Nanobody mutations against a RhuM family protein

The target is a virulence RhuM family protein from Enterobacterales, possibly a single domain of it.

Target sequence: MEDKYLTQSPAGEFIMFASGDGKVRVECRFESNTLWLSQGMICELYGKAKATISEHIKNIFADGELEENSVVRFYRTTASDGKNYQIQYFSLPLILAVGYRVRSPRGTQFRQWATQTLQAYLIKGFVMANDTLKNPPG

Starting nanobody, numbered sequentially along the chain: QVQLQESGGGLVQAGGSLRLSCAASGSVNSDYIMGWYRQAPGKQRELVAVIYKGVTNYADSVKGRFTISRDNAKNTVYLQMDSLRPEDTAVYYCNASNTDGDPTDYWGQGTQVTVSS

All structures and binding outcomes here are computational predictions, and none has been measured.

1. Following N95K, T99D and T104W in the binder's CDR3, the predicted complex is far less stable. In the parent (the best design so far), T99 rests against target I87, while N95 and T104 only graze target R76 and Y85. The variant cannot be placed reliably. A lysine near arginine and a carboxylate beside isoleucine are both plausible liabilities, but their effects are not separated.

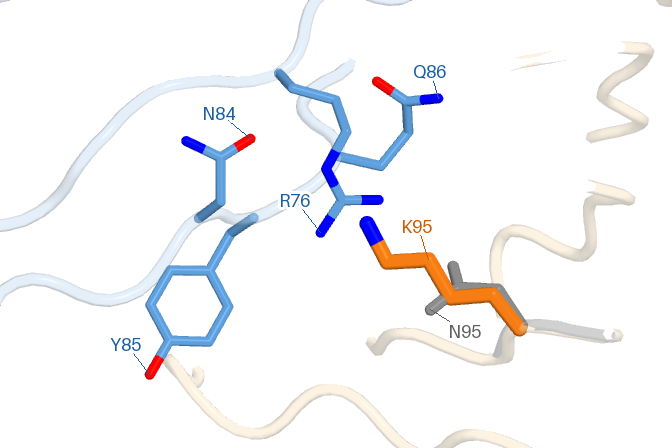
N95K on the parent's pose near target R76, Y85 and Q86, with the old side chain gray, the new one orange and target residues blue. Dashes in these pictures mark polar contacts in a single prediction; some don't hold up in repeat predictions, and the text doesn't count them.

2. The model estimates that K53R, V55T and T56A in CDR2 greatly diminish binding. Binder V55 lies against target E68, V72 and F74, the T56 backbone hydrogen-bonds to target N69, and K53 scarcely reaches E68. No dependable pose emerges. Threonine may bring unwelcome polarity to the largely nonpolar site of V55, although the other mutations could contribute.

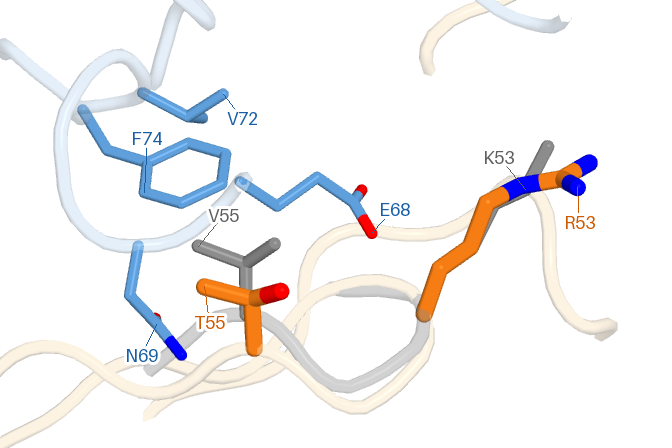
V55T and K53R on the parent's pose, near target E68, N69, V72 and F74.

3. In simulations, the CDR2 variant N57L is predicted to bind far less favorably than the parent. The asparagine both contacts target F74 and hydrogen-bonds to its backbone. Leucine is similar in size but has no side-chain donor or acceptor, and the variant finds no convincing pose. That hydrogen bond is probably important.

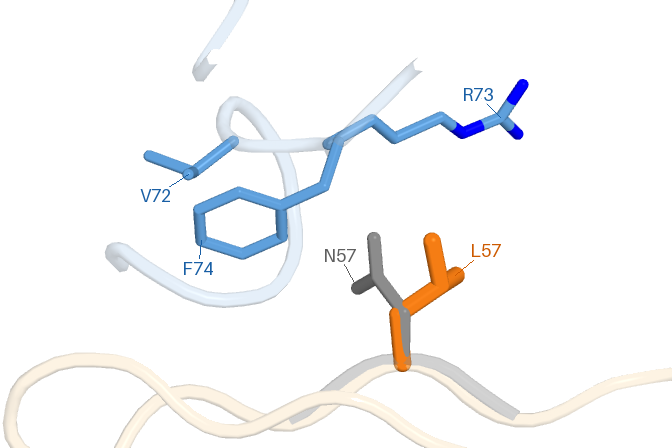
N57L on the parent's pose, beside target V72, R73 and F74.

4. N57Q in CDR2 with T99Y and T104V in CDR3: a better predicted binder, and the new parent. Glutamine keeps an amide and preserves both interactions with target F74. Where T99 met only target I87, the broad tyrosine ring also covers A79 and Y85. V104, like the threonine before it, hardly meets Y85. The added surface at position 99 is a plausible source of the gain, though this round alone cannot assign credit.

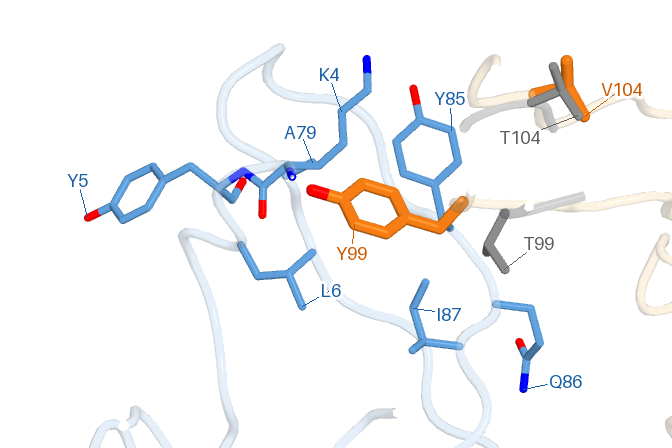
T99Y and T104V near target A79, Y85 and I87.

5. Judged against the parent, Y52I in CDR2 with N95L and Y99L in CDR3 confers much weaker predicted binding. Binder Y52 lies against target F74 and Q88, N95 now hydrogen-bonds to target R76, and Y99 spans A79, Y85 and I87. The aliphatic replacements remove both aromatic rings and the amide, and the model cannot settle on a pose. Any of these losses could be responsible.

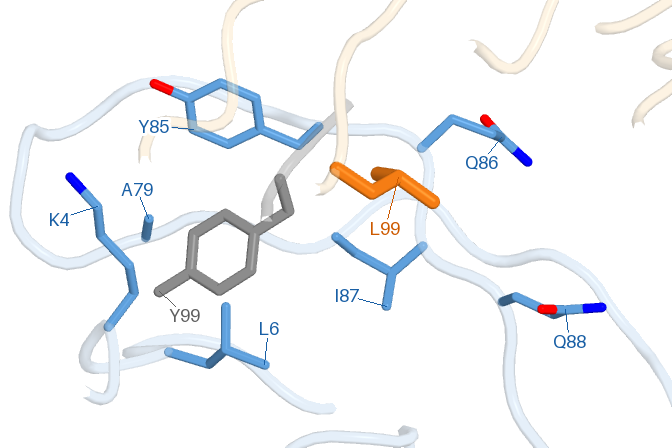
Y99L on the parent's pose, near target A79, Y85 and I87.

6. With P103Q, V104Y and D105T in CDR3, the binder likely ranks far below the parent. P103 and D105 both touch target Y85, which V104 only skims, and D105 forms a salt bridge with target R76. The variant has no trustworthy pose. Threonine cannot supply the charge for that bridge, which offers one explanation.

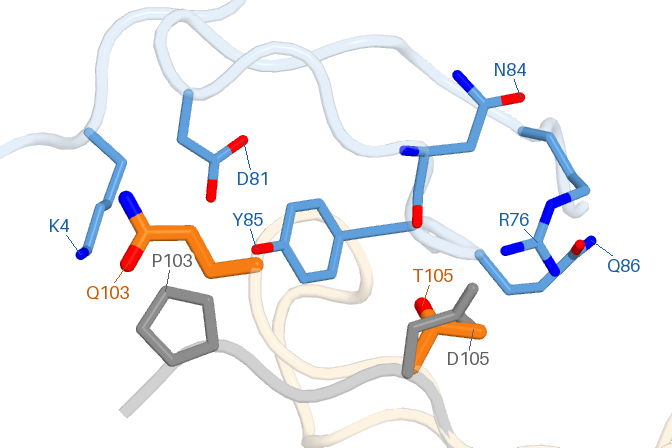
P103Q and D105T on the parent's pose, near target R76 and Y85.

7. Following V104M in CDR3, the modelled complex is about equally stable, and the parent is retained. Methionine is longer and more flexible than valine, yet its contact with target Y85 is just as marginal. This position appears to contribute little directly.

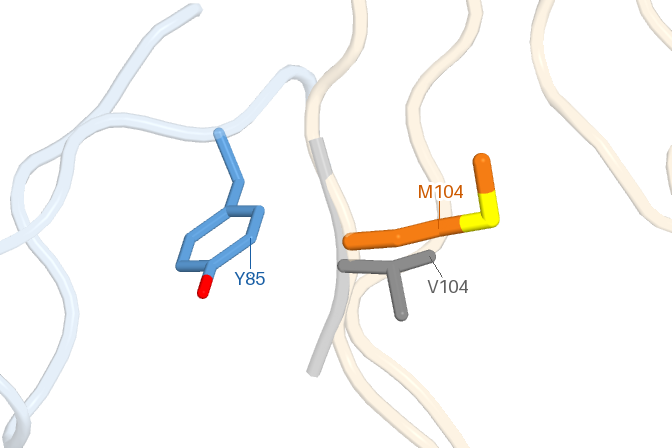
V104M beside target Y85.

8. The model estimates that S97L in CDR3 sharply diminishes binding. The parent's serine sits against target Q86 and hydrogen-bonds to its backbone. Leucine removes the hydroxyl and adds bulk, and no reliable pose results. A small polar group seems to suit this close approach to the target strand.

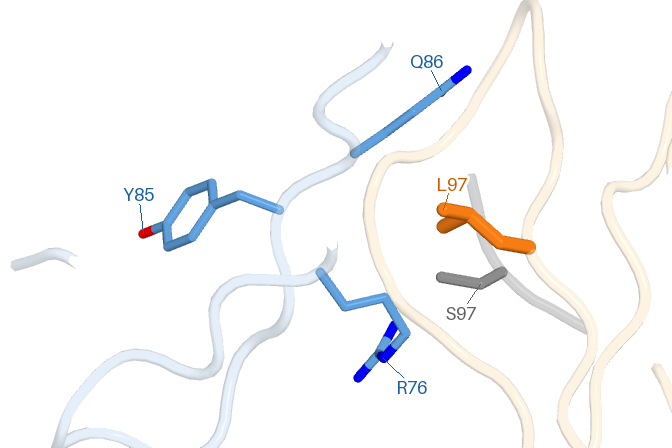
S97L near target R76, Y85 and Q86.

9. In simulations, the variant with Y52S in CDR2 and Y99T and D100Y in CDR3 is computed to bind much less favorably than the parent. S52 still touches target F74 but no longer reaches Q88. T99 keeps target I87 and picks up Q88, while giving up A79 and Y85. Y100 lies against target K50 without the salt bridge that aspartate made. Lost aromatic surface and lost charge pairing may both count.

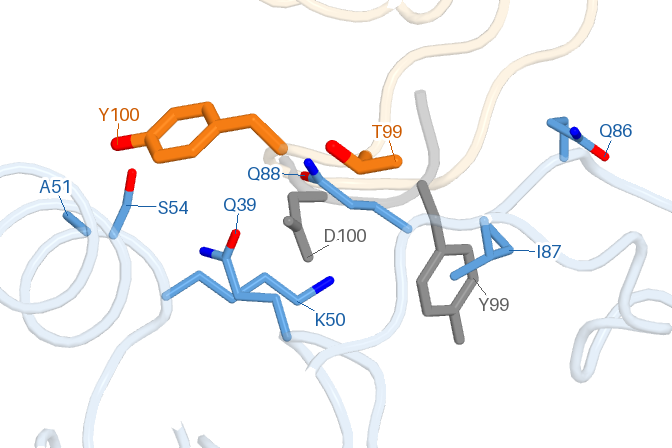
Y99T and D100Y near target K50, I87 and Q88, with the parent overlaid on the variant's pose.

10. D105S in CDR3: a far worse predicted binder. The aspartate pairs with target R76 and rests against Y85, whereas the serine variant cannot be positioned with confidence. This single mutation supports the reading of round 6: a neutral hydroxyl seems a poor substitute for a carboxylate opposite the arginine.

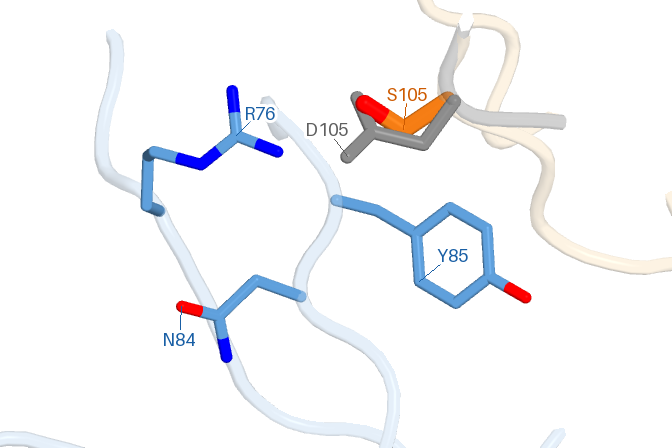
D105S on the parent's pose, near target R76, N84 and Y85.

11. Judged against the parent, I33E in CDR1 confers greatly diminished binding in the model. The isoleucine nestles against target F74, Q86 and I87, a patch with no positive charge to compensate a glutamate. The variant yields no credible pose, probably because burying a carboxylate there is costly.

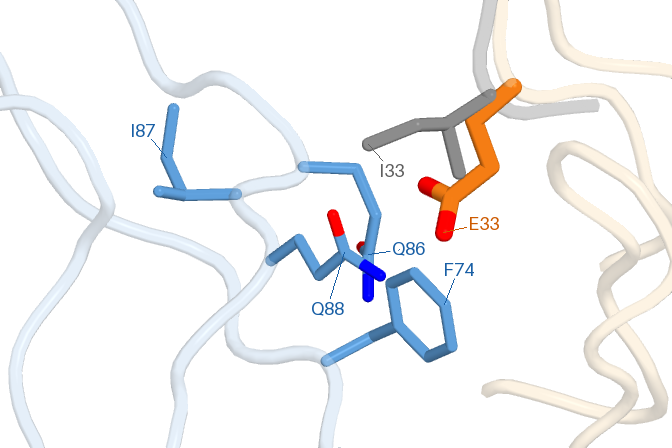
I33E on the parent's pose, near target F74, Q86 and I87.

12. With Y99T alone in CDR3, the binder likely ranks below the parent. Threonine retains target I87 but loses A79 and Y85. Because this reverses just one mutation from round 4, it indicates that the tyrosine contributes in its own right, presumably by covering more of the target's strands.

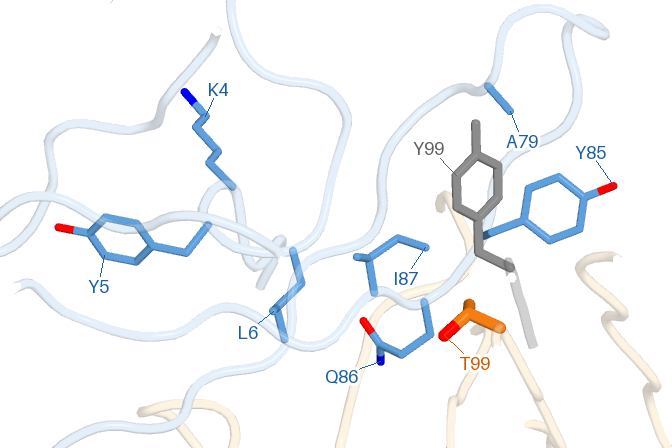
Y99T near target A79, Y85 and I87.

13. Following G101D in CDR3, the predicted complex is more stable, and the variant becomes the parent. Glycine has no side chain and only brushes target K50. Aspartate forms a salt bridge with this helix lysine, which neighboring binder D100 also engages in the previous parent. The added charge pairing may explain the gain, as might a less flexible loop.

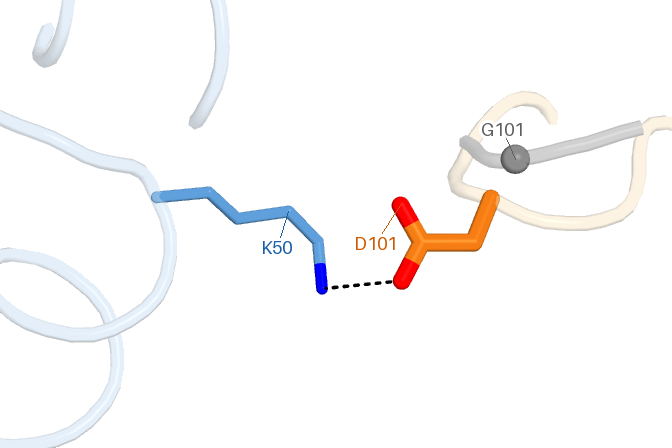
G101D beside target K50.

14. The model estimates that Y52S, T56Y and Q57V in CDR2 severely diminish binding. Binder T56 is now only weakly in touch with target N69, but Y52 covers F74 and Q88, and Q57 hydrogen-bonds to the F74 backbone. No clear pose survives. Valine, like leucine in round 3, cannot make that bond, though the lost ring at 52 or the new bulk at 56 may also matter.

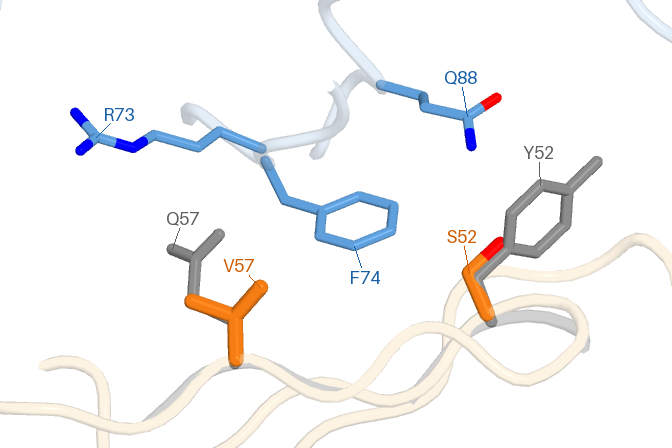
Q57V and Y52S on the parent's pose, near target R73, F74 and Q88.

15. In simulations, the CDR3 variant P103M is predicted to bind more favorably than the parent, which it replaces. Proline touched only target Y85. Methionine also reaches target loop residues K4 and D81, and its backbone hydrogen-bonds to Y85. Binder Y99 gains contact with K4, a hydrogen bond from its own backbone to that residue, and another to the backbone of target Y5. Removing proline frees a backbone NH and may let CDR3 settle against the target's N-terminal segment.

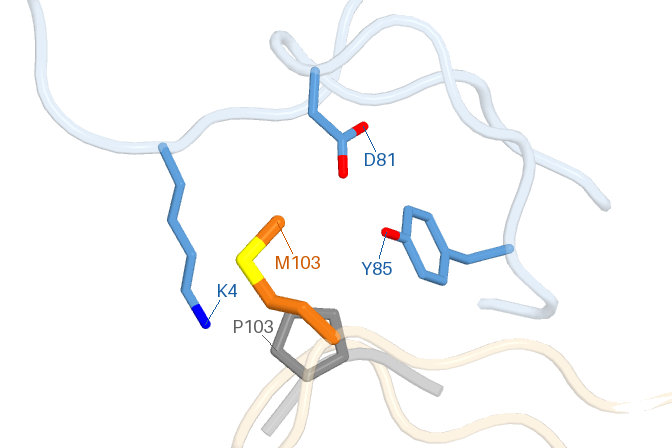
P103M among target K4, D81 and Y85.

16. Y99M in CDR3: a much worse predicted binder. The tyrosine now contacts target K4, L6, A79, Y85 and I87, with hydrogen bonds to K4 and Y5. Methionine keeps only Y85 and I87, and binder D100 also loses a backbone hydrogen bond to K4. Hydrophobicity alone seems insufficient, and the ring and hydroxyl probably help hold the target's N-terminal segment in place.

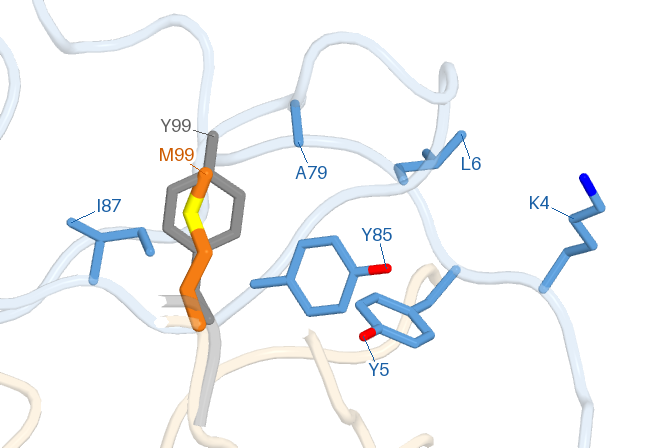
Y99M near target K4, Y5, L6, A79, Y85 and I87.

17. Judged against the parent, V50Y in CDR2 with S97W and V104W in CDR3 confers far poorer predicted binding. Binder V50 abuts target F74, S97 bonds to the backbone of target Q86, and V104 remains peripheral to Y85. With these large aromatics, the pose is left unresolved. Crowding is plausible, especially at 97, where leucine was also unfavorable, but no single cause is isolated.

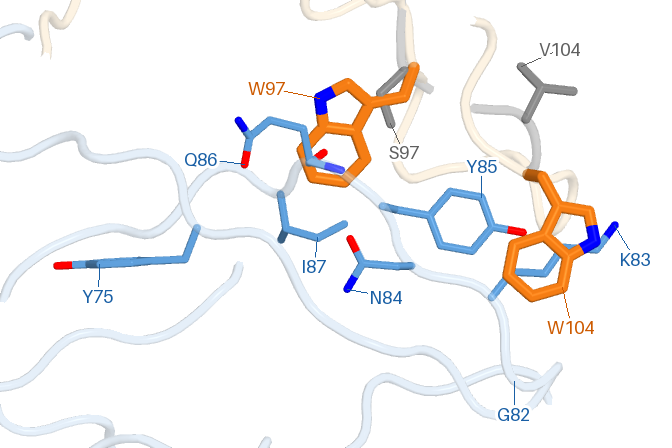
S97W and V104W on the parent's pose, near target N84, Y85, Q86 and I87.

18. With D101Q in CDR3, the binder likely ranks alongside the parent, which is kept. In this parent, D101 no longer bridges to target K50 and merely grazes target K4, as does glutamine. Binder D100 loses its close fit against K50 without evident cost. The charge at 101 thus seems dispensable once M103 is present.

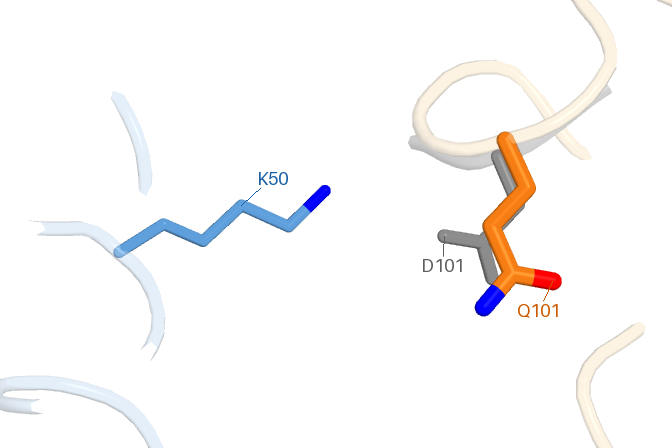
D101Q near target K50.

The best design overall comes from round 15 and carries N57Q, T99Y, G101D, P103M and T104V. It is predicted to bind far better than the starting nanobody, with moderate confidence in the modelled interface.

Final sequence: QVQLQESGGGLVQAGGSLRLSCAASGSVNSDYIMGWYRQAPGKQRELVAVIYKGVTQYADSVKGRFTISRDNAKNTVYLQMDSLRPEDTAVYYCNASNYDDDMVDYWGQGTQVTVSS

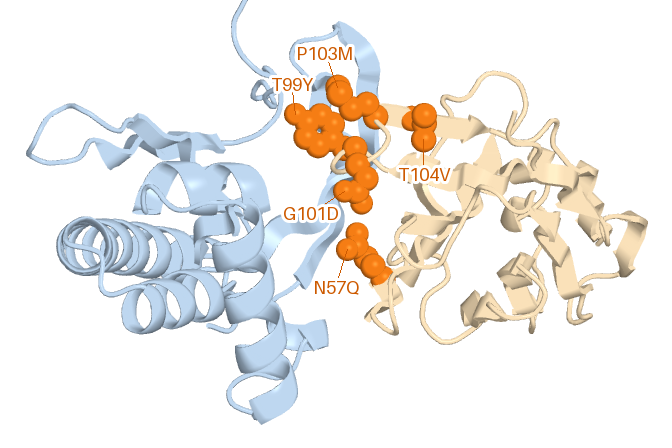
The whole final complex, with the target pale blue, the binder pale orange and side chains that differ from the start as orange spheres.

The predictions favor a binder that combines nonpolar coverage of the target's strands with well-placed polar groups. Around target F74, the favored design keeps hydrophobic I33, V50 and V55, aromatic Y52, and an amide at 57 to meet the backbone. Target R76 is served by a carboxylate at binder 105 and hydrogen bonds from N95 and framework Y37. Target Q86 also bonds to Y37, and its backbone suits a small hydroxyl residue at 97.

Across target A79, Y85, I87 and the N-terminal segment, the predictions favor tyrosine at binder 99 and methionine at 103. Binder D100 stays against target K50, while 101 tolerates glutamine and 104 tolerates methionine. The changes to avoid are a negative charge at 33, an aliphatic residue at 57, bulk at 97, loss of the tyrosine at 99 and neutralization of 105.